# Reading a Mixed Protein Surface: A Minibinder Against a TIGR00296 Family Protein

The target is a TIGR00296 family protein, and the sequence shown may be one domain of it. The site poses a mixed chemical problem. Greasy side chains (Phe136, Val140, Leu144, Leu156) lie close to charged ones (Glu143, Glu149, Lys157), prolines stud the loops, and a strand around Gly58 offers its backbone for pairing. A binder has to satisfy all of these at once.

The binder is a 72-residue minibinder. Its helices 2, 3 and 4 and its C-terminal tail face the target. Structures and outcomes alike are computed: each effect comes from comparing how a prediction model rates the interfaces, and nothing here is measured in a laboratory.

Target sequence: MLTEEQGEFLVKLARRIIESFVRNEKIEKPKNIKPFMNEKRGVFCTLTKNGKLRGCIGLPYPTHKLVDAVVEAAVGSTQDPRFPSVTEDELKDIKIEISVLTTPKKIDATGEEILEKIKPKEDGLIIKYGFNQGLFLPQVWEELPNKTEFLDHLCLKAGLAPGYWKKPGVEFYGFRVQAFKEK

Starting binder sequence: ETLRERTIRLGKEALRRNGLPQELIDIFERLVRRTRNLRSVYNLAKVLLRPDIKISEKTVRFINKHFFGDRQ

In silico complex, binder last:
Amino acid sequence: MLTEEQGEFLVKLARRIIESFVRNEKIEKPKNIKPFMNEKRGVFCTLTKNGKLRGCIGLPYPTHKLVDAVVEAAVGSTQDPRFPSVTEDELKDIKIEISVLTTPKKIDATGEEILEKIKPKEDGLIIKYGFNQGLFLPQVWEELPNKTEFLDHLCLKAGLAPGYWKKPGVEFYGFRVQAFKEK
Amino acid sequence: ETLRERTIRLGKEALRRNGLPQELIDIFERLVRRTRNLRSVYNLAKVLLRPDIKISEKTVRFINKHFFGDRQ
């Protein structure tokens, strides 16, 4: 779990990276690297403009150092395919949120046992079957509060048919999210 | 023709042949064109091309909202 100070650092880093990128200035990583920055973590960067979603891009799997993931997610959030690219004149109206994912932990469950092991609104979930893999953040529960619907759509996200979460050999991993909002 | 351009062209043809709604075809093109996560493109295509899967309007809106943010 990151401290409030560490979260604030990541948000300020994201702001600086976004502004440099949008202004076509060089991107500079932090000079004073702390141990938490080198931990491999999933990250999302969410931009809102006047209270509405403006972009949300992340690297959900813990394959990058946290500092590198924040830089990439921040730049990516300005280039979200759902929206036009962020412009310099928008920067004053944008608020940044950095979401840091906990390291996923395998859930000891087979088939329908998963229904008893997941907590709506709290758990992020990964489904994995061979090369098929999909992930939902905890916030997805707001739109899919029913566990069966959530799992069926997670299957679709992973390229699997609805109901596939019931099959033997399917793995589940749970995680939580710490969100840090720009003041 | 780049790999990305070929993927869009061939993918759209396959989706049209299977009778999928234009909205889903547009989502596919937007995903291939703008995402850096080819696995997500492949996963979506696998679902869209299965003859045993019916995709509701609710699920189309959900795909449009939630399938674009992962860069892995």

Each variant below is built on the best design so far, which at first is the starting binder. Try to guess each outcome before reading the result.

## Helix 2 and the loop at Pro81

What happens with R34K? The binder's Arg34, on helix 2, packs on the target's Pro81, and its side chain hydrogen-bonds to the backbone of Asp80 and Phe83.

Result: The variant is expected to bind about as well as its parent, and the best design so far stays unchanged. Lys34 still packs on Pro81 but loses both hydrogen bonds. Those bonds may therefore contribute little to the predicted strength.

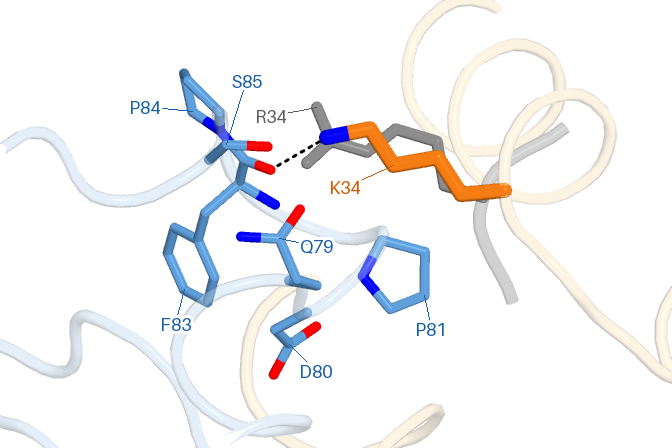
Close-up of R34K near the target's Asp80, Pro81 and Phe83, with the old side chain in gray, the new one in orange and the target's residues in blue. The close-ups each come from a single predicted structure, whose polar contacts are dashed; the text follows the consensus of the predictions, so the two can differ.

What if R34F, I53S and F67E are made together? Arg34 has the contacts just described, Ile53 packs on the target's Pro162 from a loop, and Phe67, in the tail, packs on Leu156 and Lys157.

Result: This is expected to be a far weaker binder, and it is set aside. The model finds no placement it trusts, so new contacts cannot be read. One plausible factor is the acid that replaces a greasy ring beside Leu156, but the three mutations cannot be separated.

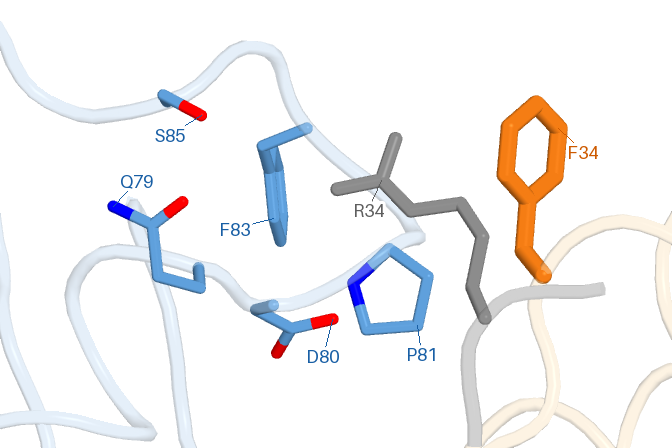
Close-up of R34F, with the target's Asp80, Pro81 and Phe83 drawn.

## The faces of helices 3 and 4

What does H66N do? His66, on helix 4 of the binder, packs on the target's Glu143 and hydrogen-bonds to it.

Result: A stronger binder is expected, and H66N is carried forward in the best design so far. Asn66 keeps the hydrogen bond to Glu143 without the packing. Nearby, the binder's Val47 now packs on Leu160 and Phe62 on Glu143, while Arg71 no longer packs on Leu59. Perhaps the smaller polar side chain meets the acid while leaving its neighbors more room.

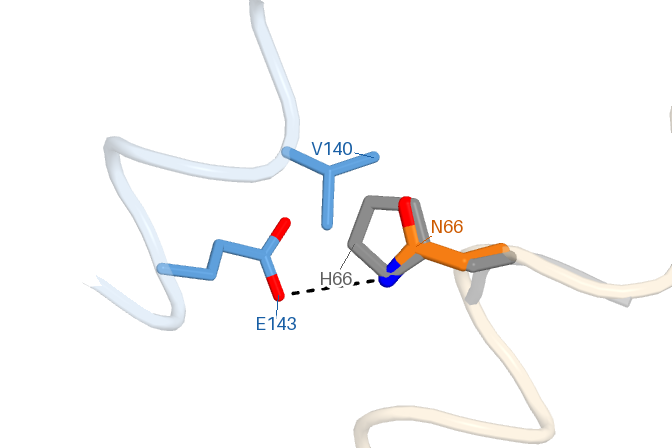
Close-up of H66N, with the target's Val140 and Glu143 drawn.

How does R39F fare? Arg39, on helix 3, makes only marginal contact with the target's Phe131.

Result: The variant is expected to be a weaker binder, so the best design so far stands. Phe39 does pack on Phe131, a contact that looks like a gain. The contacts do not explain the decline.

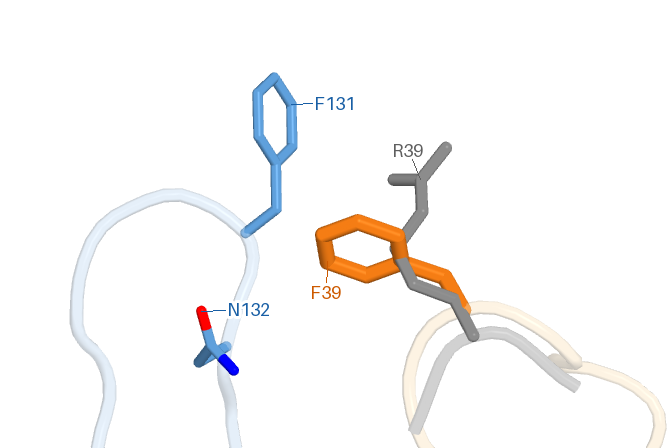
Close-up of R39F, with the target's Phe131 and Asn132 drawn.

And F62A? Phe62, on helix 4, packs on the target's Phe136, Val140, Glu143, Leu144 and His153.

Result: Far weaker binding is expected, and the mutation is dropped. The model no longer settles on a trustworthy placement. Since this is a single mutation, the loss can be traced to position 62: alanine is probably too small to fill the space that the aromatic ring occupies.

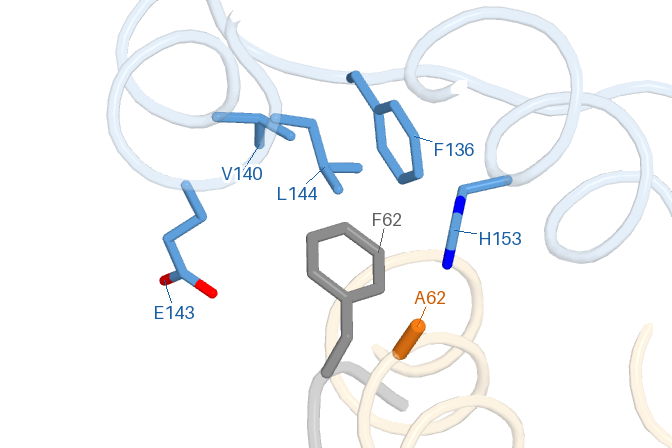
Close-up of F62A, the variant laid onto the earlier design's pose, with the target's Phe136, Val140, Leu144 and His153 drawn.

## The C-terminal tail along the Gly58 strand

What follows from N43A, R71P and Q72R together? Asn43, on helix 3, packs on the target's Gly159. In the tail, Arg71 packs on Ile57 and pairs backbone to backbone with Gly58. Gln72 packs on Leu59, Pro60 and Tyr61, and its side chain hydrogen-bonds to Thr63 and to the backbone of Tyr61.

Result: The combination is expected to be a far weaker binder and goes no further. Ala43 keeps its packing, but Pro71 only grazes Phe44 and Arg72 holds no steady contact. The binder's Gly69 also loses its backbone pairing with Gly58, and Asp70 its packing on Pro60. Proline is poorly suited to backbone hydrogen bonding, which may help to unseat the tail, though no single mutation can be blamed.

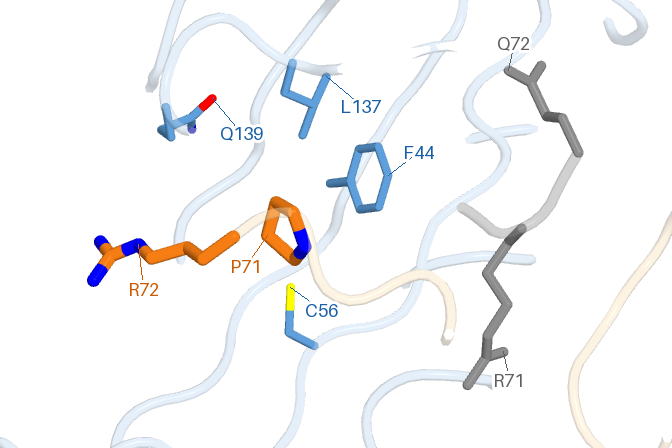
Close-up of R71P and Q72R, the old binder laid onto the new pose, with the target's Phe44, Cys56, Leu137 and Gln139 drawn.

What about D70Y? Asp70 packs on the target's Pro60 and forms a salt bridge with Lys157.

Result: Expect a far weaker binder; the best design so far is kept. Tyr70 barely reaches Lys157. The binder's Thr59 stops packing on His153, and Gln72 stops packing on Leu59 and Pro60. The likely reason is charge: tyrosine is normally neutral and cannot replace the salt bridge to lysine.

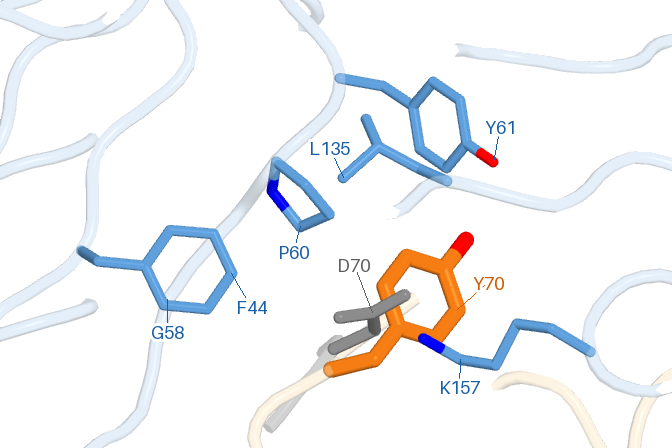
Close-up of D70Y, with the target's Gly58, Pro60 and Lys157 among the residues drawn.

## Helices and tail together

How do R34K, S40Q and G69Q perform as a set? Arg34 now packs on the target's Pro81 without its earlier hydrogen bonds. Ser40, on helix 3, has only a glancing contact with Gly159, and Gly69 pairs backbone to backbone with Gly58.

Result: A far stronger binder is expected, and all three mutations join the best design so far. Lys34 keeps the Pro81 contact. The side chain of Gln40 hydrogen-bonds to the backbone of Gln133 and Lys157 and packs on Ala158. Gln69 packs on Phe44, Cys56 and Arg82 while keeping the pairing with Gly58. Longer polar side chains plausibly add contact here, but the trio does not show how the gain is shared.

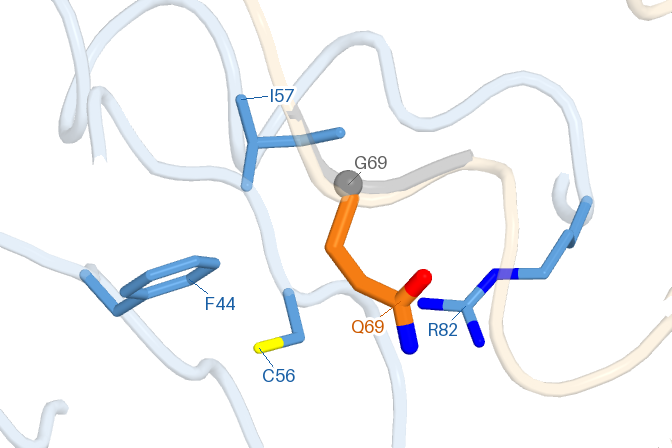
Close-up of G69Q, with the target's Phe44, Cys56, Ile57 and Arg82 drawn.

Does R39F behave differently in this new background? Arg39 now has no steady contact with the target.

Result: Once more the variant is expected to be a weaker binder, and it is not adopted. Phe39 again packs on the target's Phe131. As before, the added contact does not account for the result.

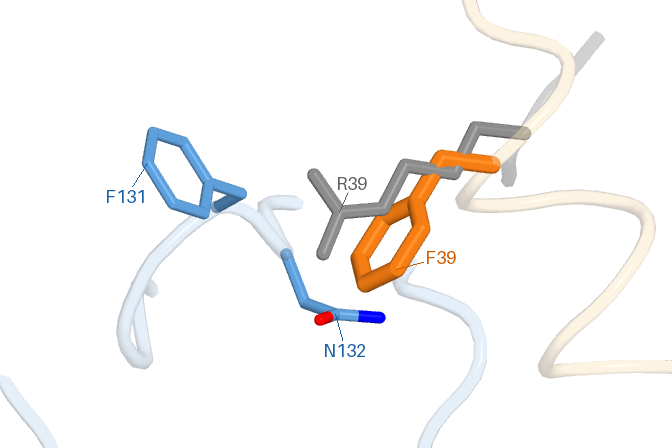
Close-up of R39F in the newer background, with the target's Phe131 and Asn132 drawn.

What can V60A do? Val60 is on helix 4 but has no steady contact with the target.

Result: The mutation is expected to give a stronger binder, and it enters the best design so far. Ala60 does not touch the target either. The one gain is elsewhere, where the binder's Ile53 now packs on Ala161. That is thin evidence for a cause; a smaller side chain may simply suit the binder's own packing.

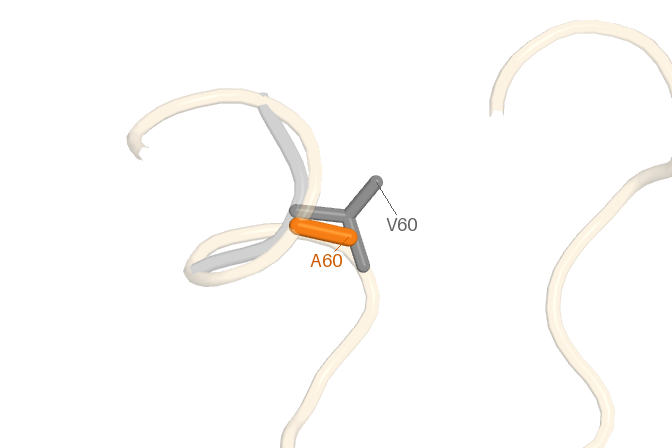
Close-up of V60A, where no target residue is close enough to be drawn.

What if L48V, K65G and D70E are combined? Leu48, on helix 3, lightly touches the target's Leu156. Lys65, on helix 4, packs on Glu143, forms a salt bridge with it, and hydrogen-bonds through its own backbone to Arg82. Asp70 packs on Pro60 and has its salt bridge with Lys157.

Result: The variant is expected to bind far more weakly and is rejected. No reliable placement emerges. Glycine removes the charge that meets Glu143, a likely contributor, but the effects of the three mutations remain tangled.

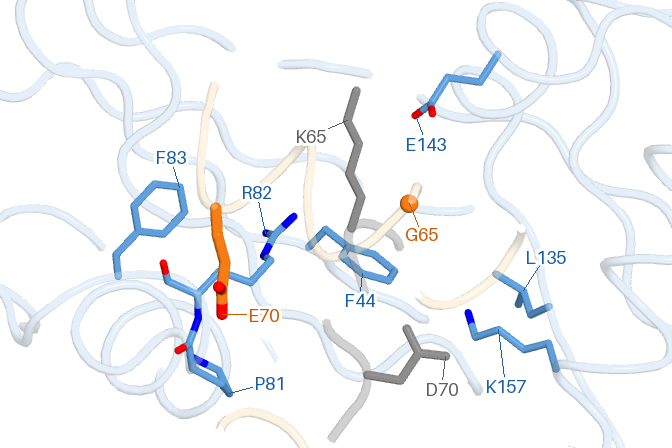
Close-up of D70E and K65G, the variant laid onto the earlier design's pose, with the target's Arg82, Glu143 and Lys157 among the residues drawn.

And R50I, T59L and F67E together? Arg50, in a loop, barely meets the target's Ala161. Thr59, on helix 4, packs on His153 and hydrogen-bonds to it. Phe67 packs on Phe136, Leu156 and Lys157.

Result: Another far weaker binder is expected, and the parent remains the best design so far. The pose is again too uncertain to read. Putting a charge at 67, among greasy neighbors, may hurt, yet F67E has company here too.

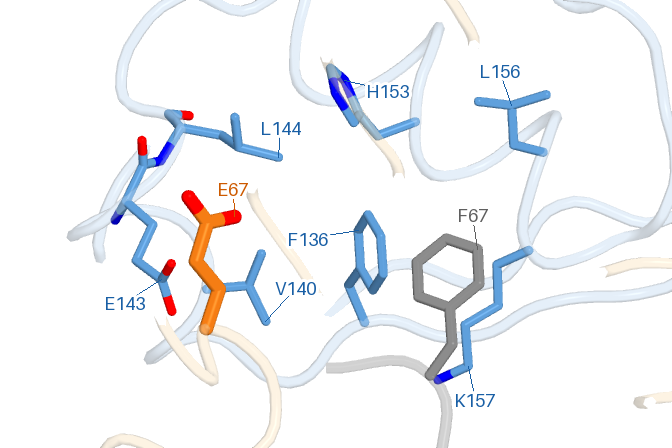
Close-up of F67E, the variant laid onto the earlier design's pose, with the target's Phe136, Leu156 and Lys157 among the residues drawn.

## Tail, helix 3 and helix 2 revisited

Is R71K tolerated? Arg71 packs on the target's Ile57 and Leu59 and pairs backbone to backbone with Gly58.

Result: No real change in binding is expected, and the best design so far stays as it is. Lys71 keeps the pairing and the Leu59 contact and gains a salt bridge with Glu72. Meanwhile the binder's Gln72 loses its packing on Leu59 and Pro60 and its bond to the backbone of Tyr61. These gains and losses may roughly cancel.

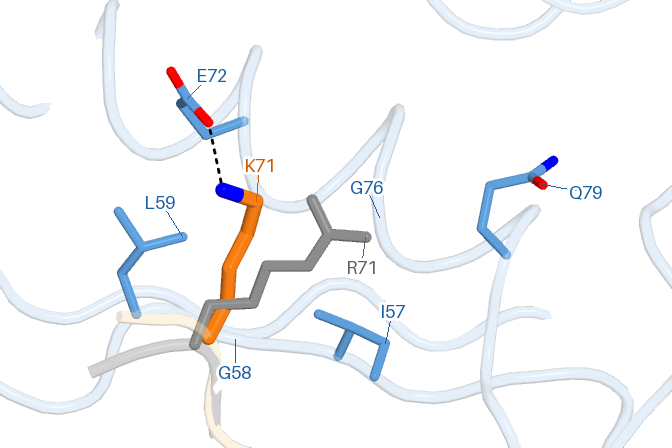
Close-up of R71K, with the target's Ile57, Gly58, Leu59 and Glu72 among the residues drawn.

What does L48D do on its own? Leu48 makes only a light contact with the target's Leu156.

Result: The prediction is a far weaker binder, and the mutation is discarded. The model gives no dependable pose. An acid is a poor match for a greasy setting, which probably matters more than the slight contact would suggest.

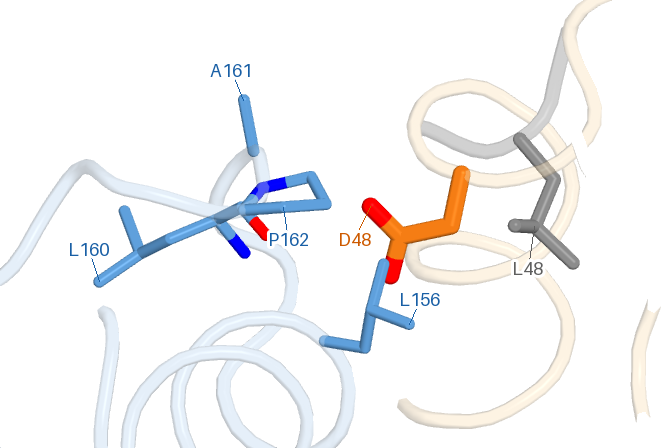
Close-up of L48D, the variant laid onto the earlier design's pose, with the target's Leu156, Leu160, Ala161 and Pro162 drawn.

Does K34A matter? Lys34 packs on the target's Pro81.

Result: The variant is expected to be about as strong a binder as its parent, which is retained. Ala34 still packs on Pro81, so the longer, charged side chain seems to add little.

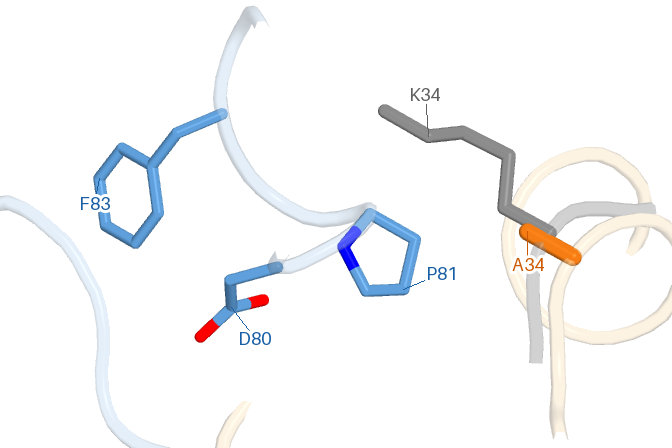
Close-up of K34A, with the target's Asp80, Pro81 and Phe83 drawn.

What comes of L31E, Q40V and F62Y together? Leu31, on helix 2, packs on the target's Pro81 and Arg82. Gln40 packs on Lys157, and Phe62 sits against Phe136, Val140, Glu143, Leu144 and His153.

Result: Binding is expected to be far weaker, and none of the three is kept. The placement cannot be trusted. Tyrosine's added hydroxyl may sit badly among greasy residues, but the other two mutations could be equally responsible.

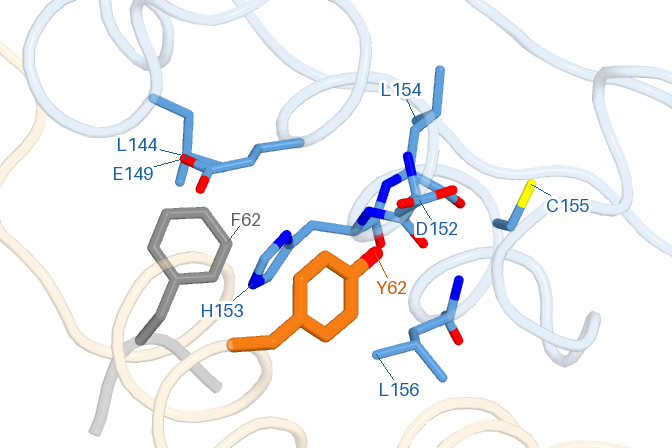
Close-up of F62Y, the variant laid onto the earlier design's pose, with the target's Leu144, His153 and Leu156 among the residues drawn.

How does F68I turn out? Phe68, in the tail, just brushes the target's Ile57 and Pro81.

Result: It is expected to be a far weaker binder, so the best design so far holds. Ile68 has no steady contact, and its neighbor Gln69 loses both its packing on Cys56 and its pairing with Gly58. The aromatic ring may help to hold the tail in position.

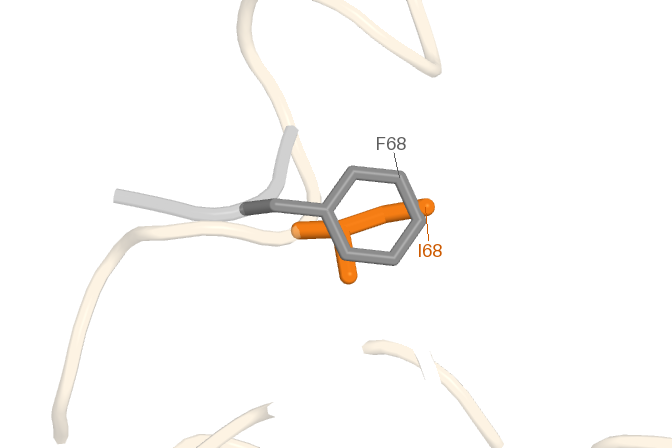
Close-up of F68I, where no target residue is close enough to be drawn.

The overall best is therefore the starting binder with R34K, S40Q, V60A, H66N and G69Q. It is expected to be a far stronger binder than the start.

Final binder sequence: ETLRERTIRLGKEALRRNGLPQELIDIFERLVRKTRNLRQVYNLAKVLLRPDIKISEKTARFINKNFFQDRQ

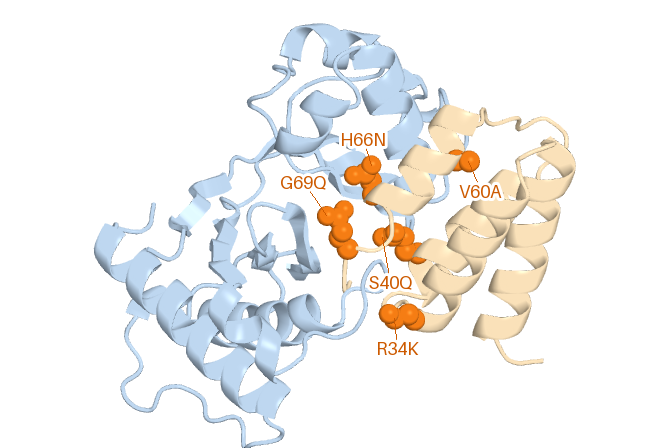
The whole final complex, with the target in pale blue, the binder in pale orange and the side chains that differ from the start as orange spheres.

## What this target wants from a binder

The predictions favor a large aromatic anchor at position 62, against Phe136, Val140 and Leu144. Alanine alone fails there, while tyrosine is tried only in company. Phe68 also appears to matter, despite its slight contact. Phe67 looks worth keeping, though glutamate there is never tested alone. Leu48 should not become aspartate.

Charge needs matching. Asp70 suits Lys157, and tyrosine does not replace it. Lys65 suits Glu143, though its loss is seen only within a combination. At 66, asparagine is preferred to histidine.

The tail should stay paired with the Gly58 strand. Arginine or lysine serves at 71, while proline there, and arginine at 72, appear only in a failed trio. Glutamine at 40 and 69 comes with a large predicted gain that the two cannot be shown to share equally.

Position 34 is forgiving: arginine, lysine and alanine are predicted to perform alike. Phenylalanine at 39 is best avoided, even though it adds a contact. Alanine at 60 is a reminder that a residue can matter without touching the target.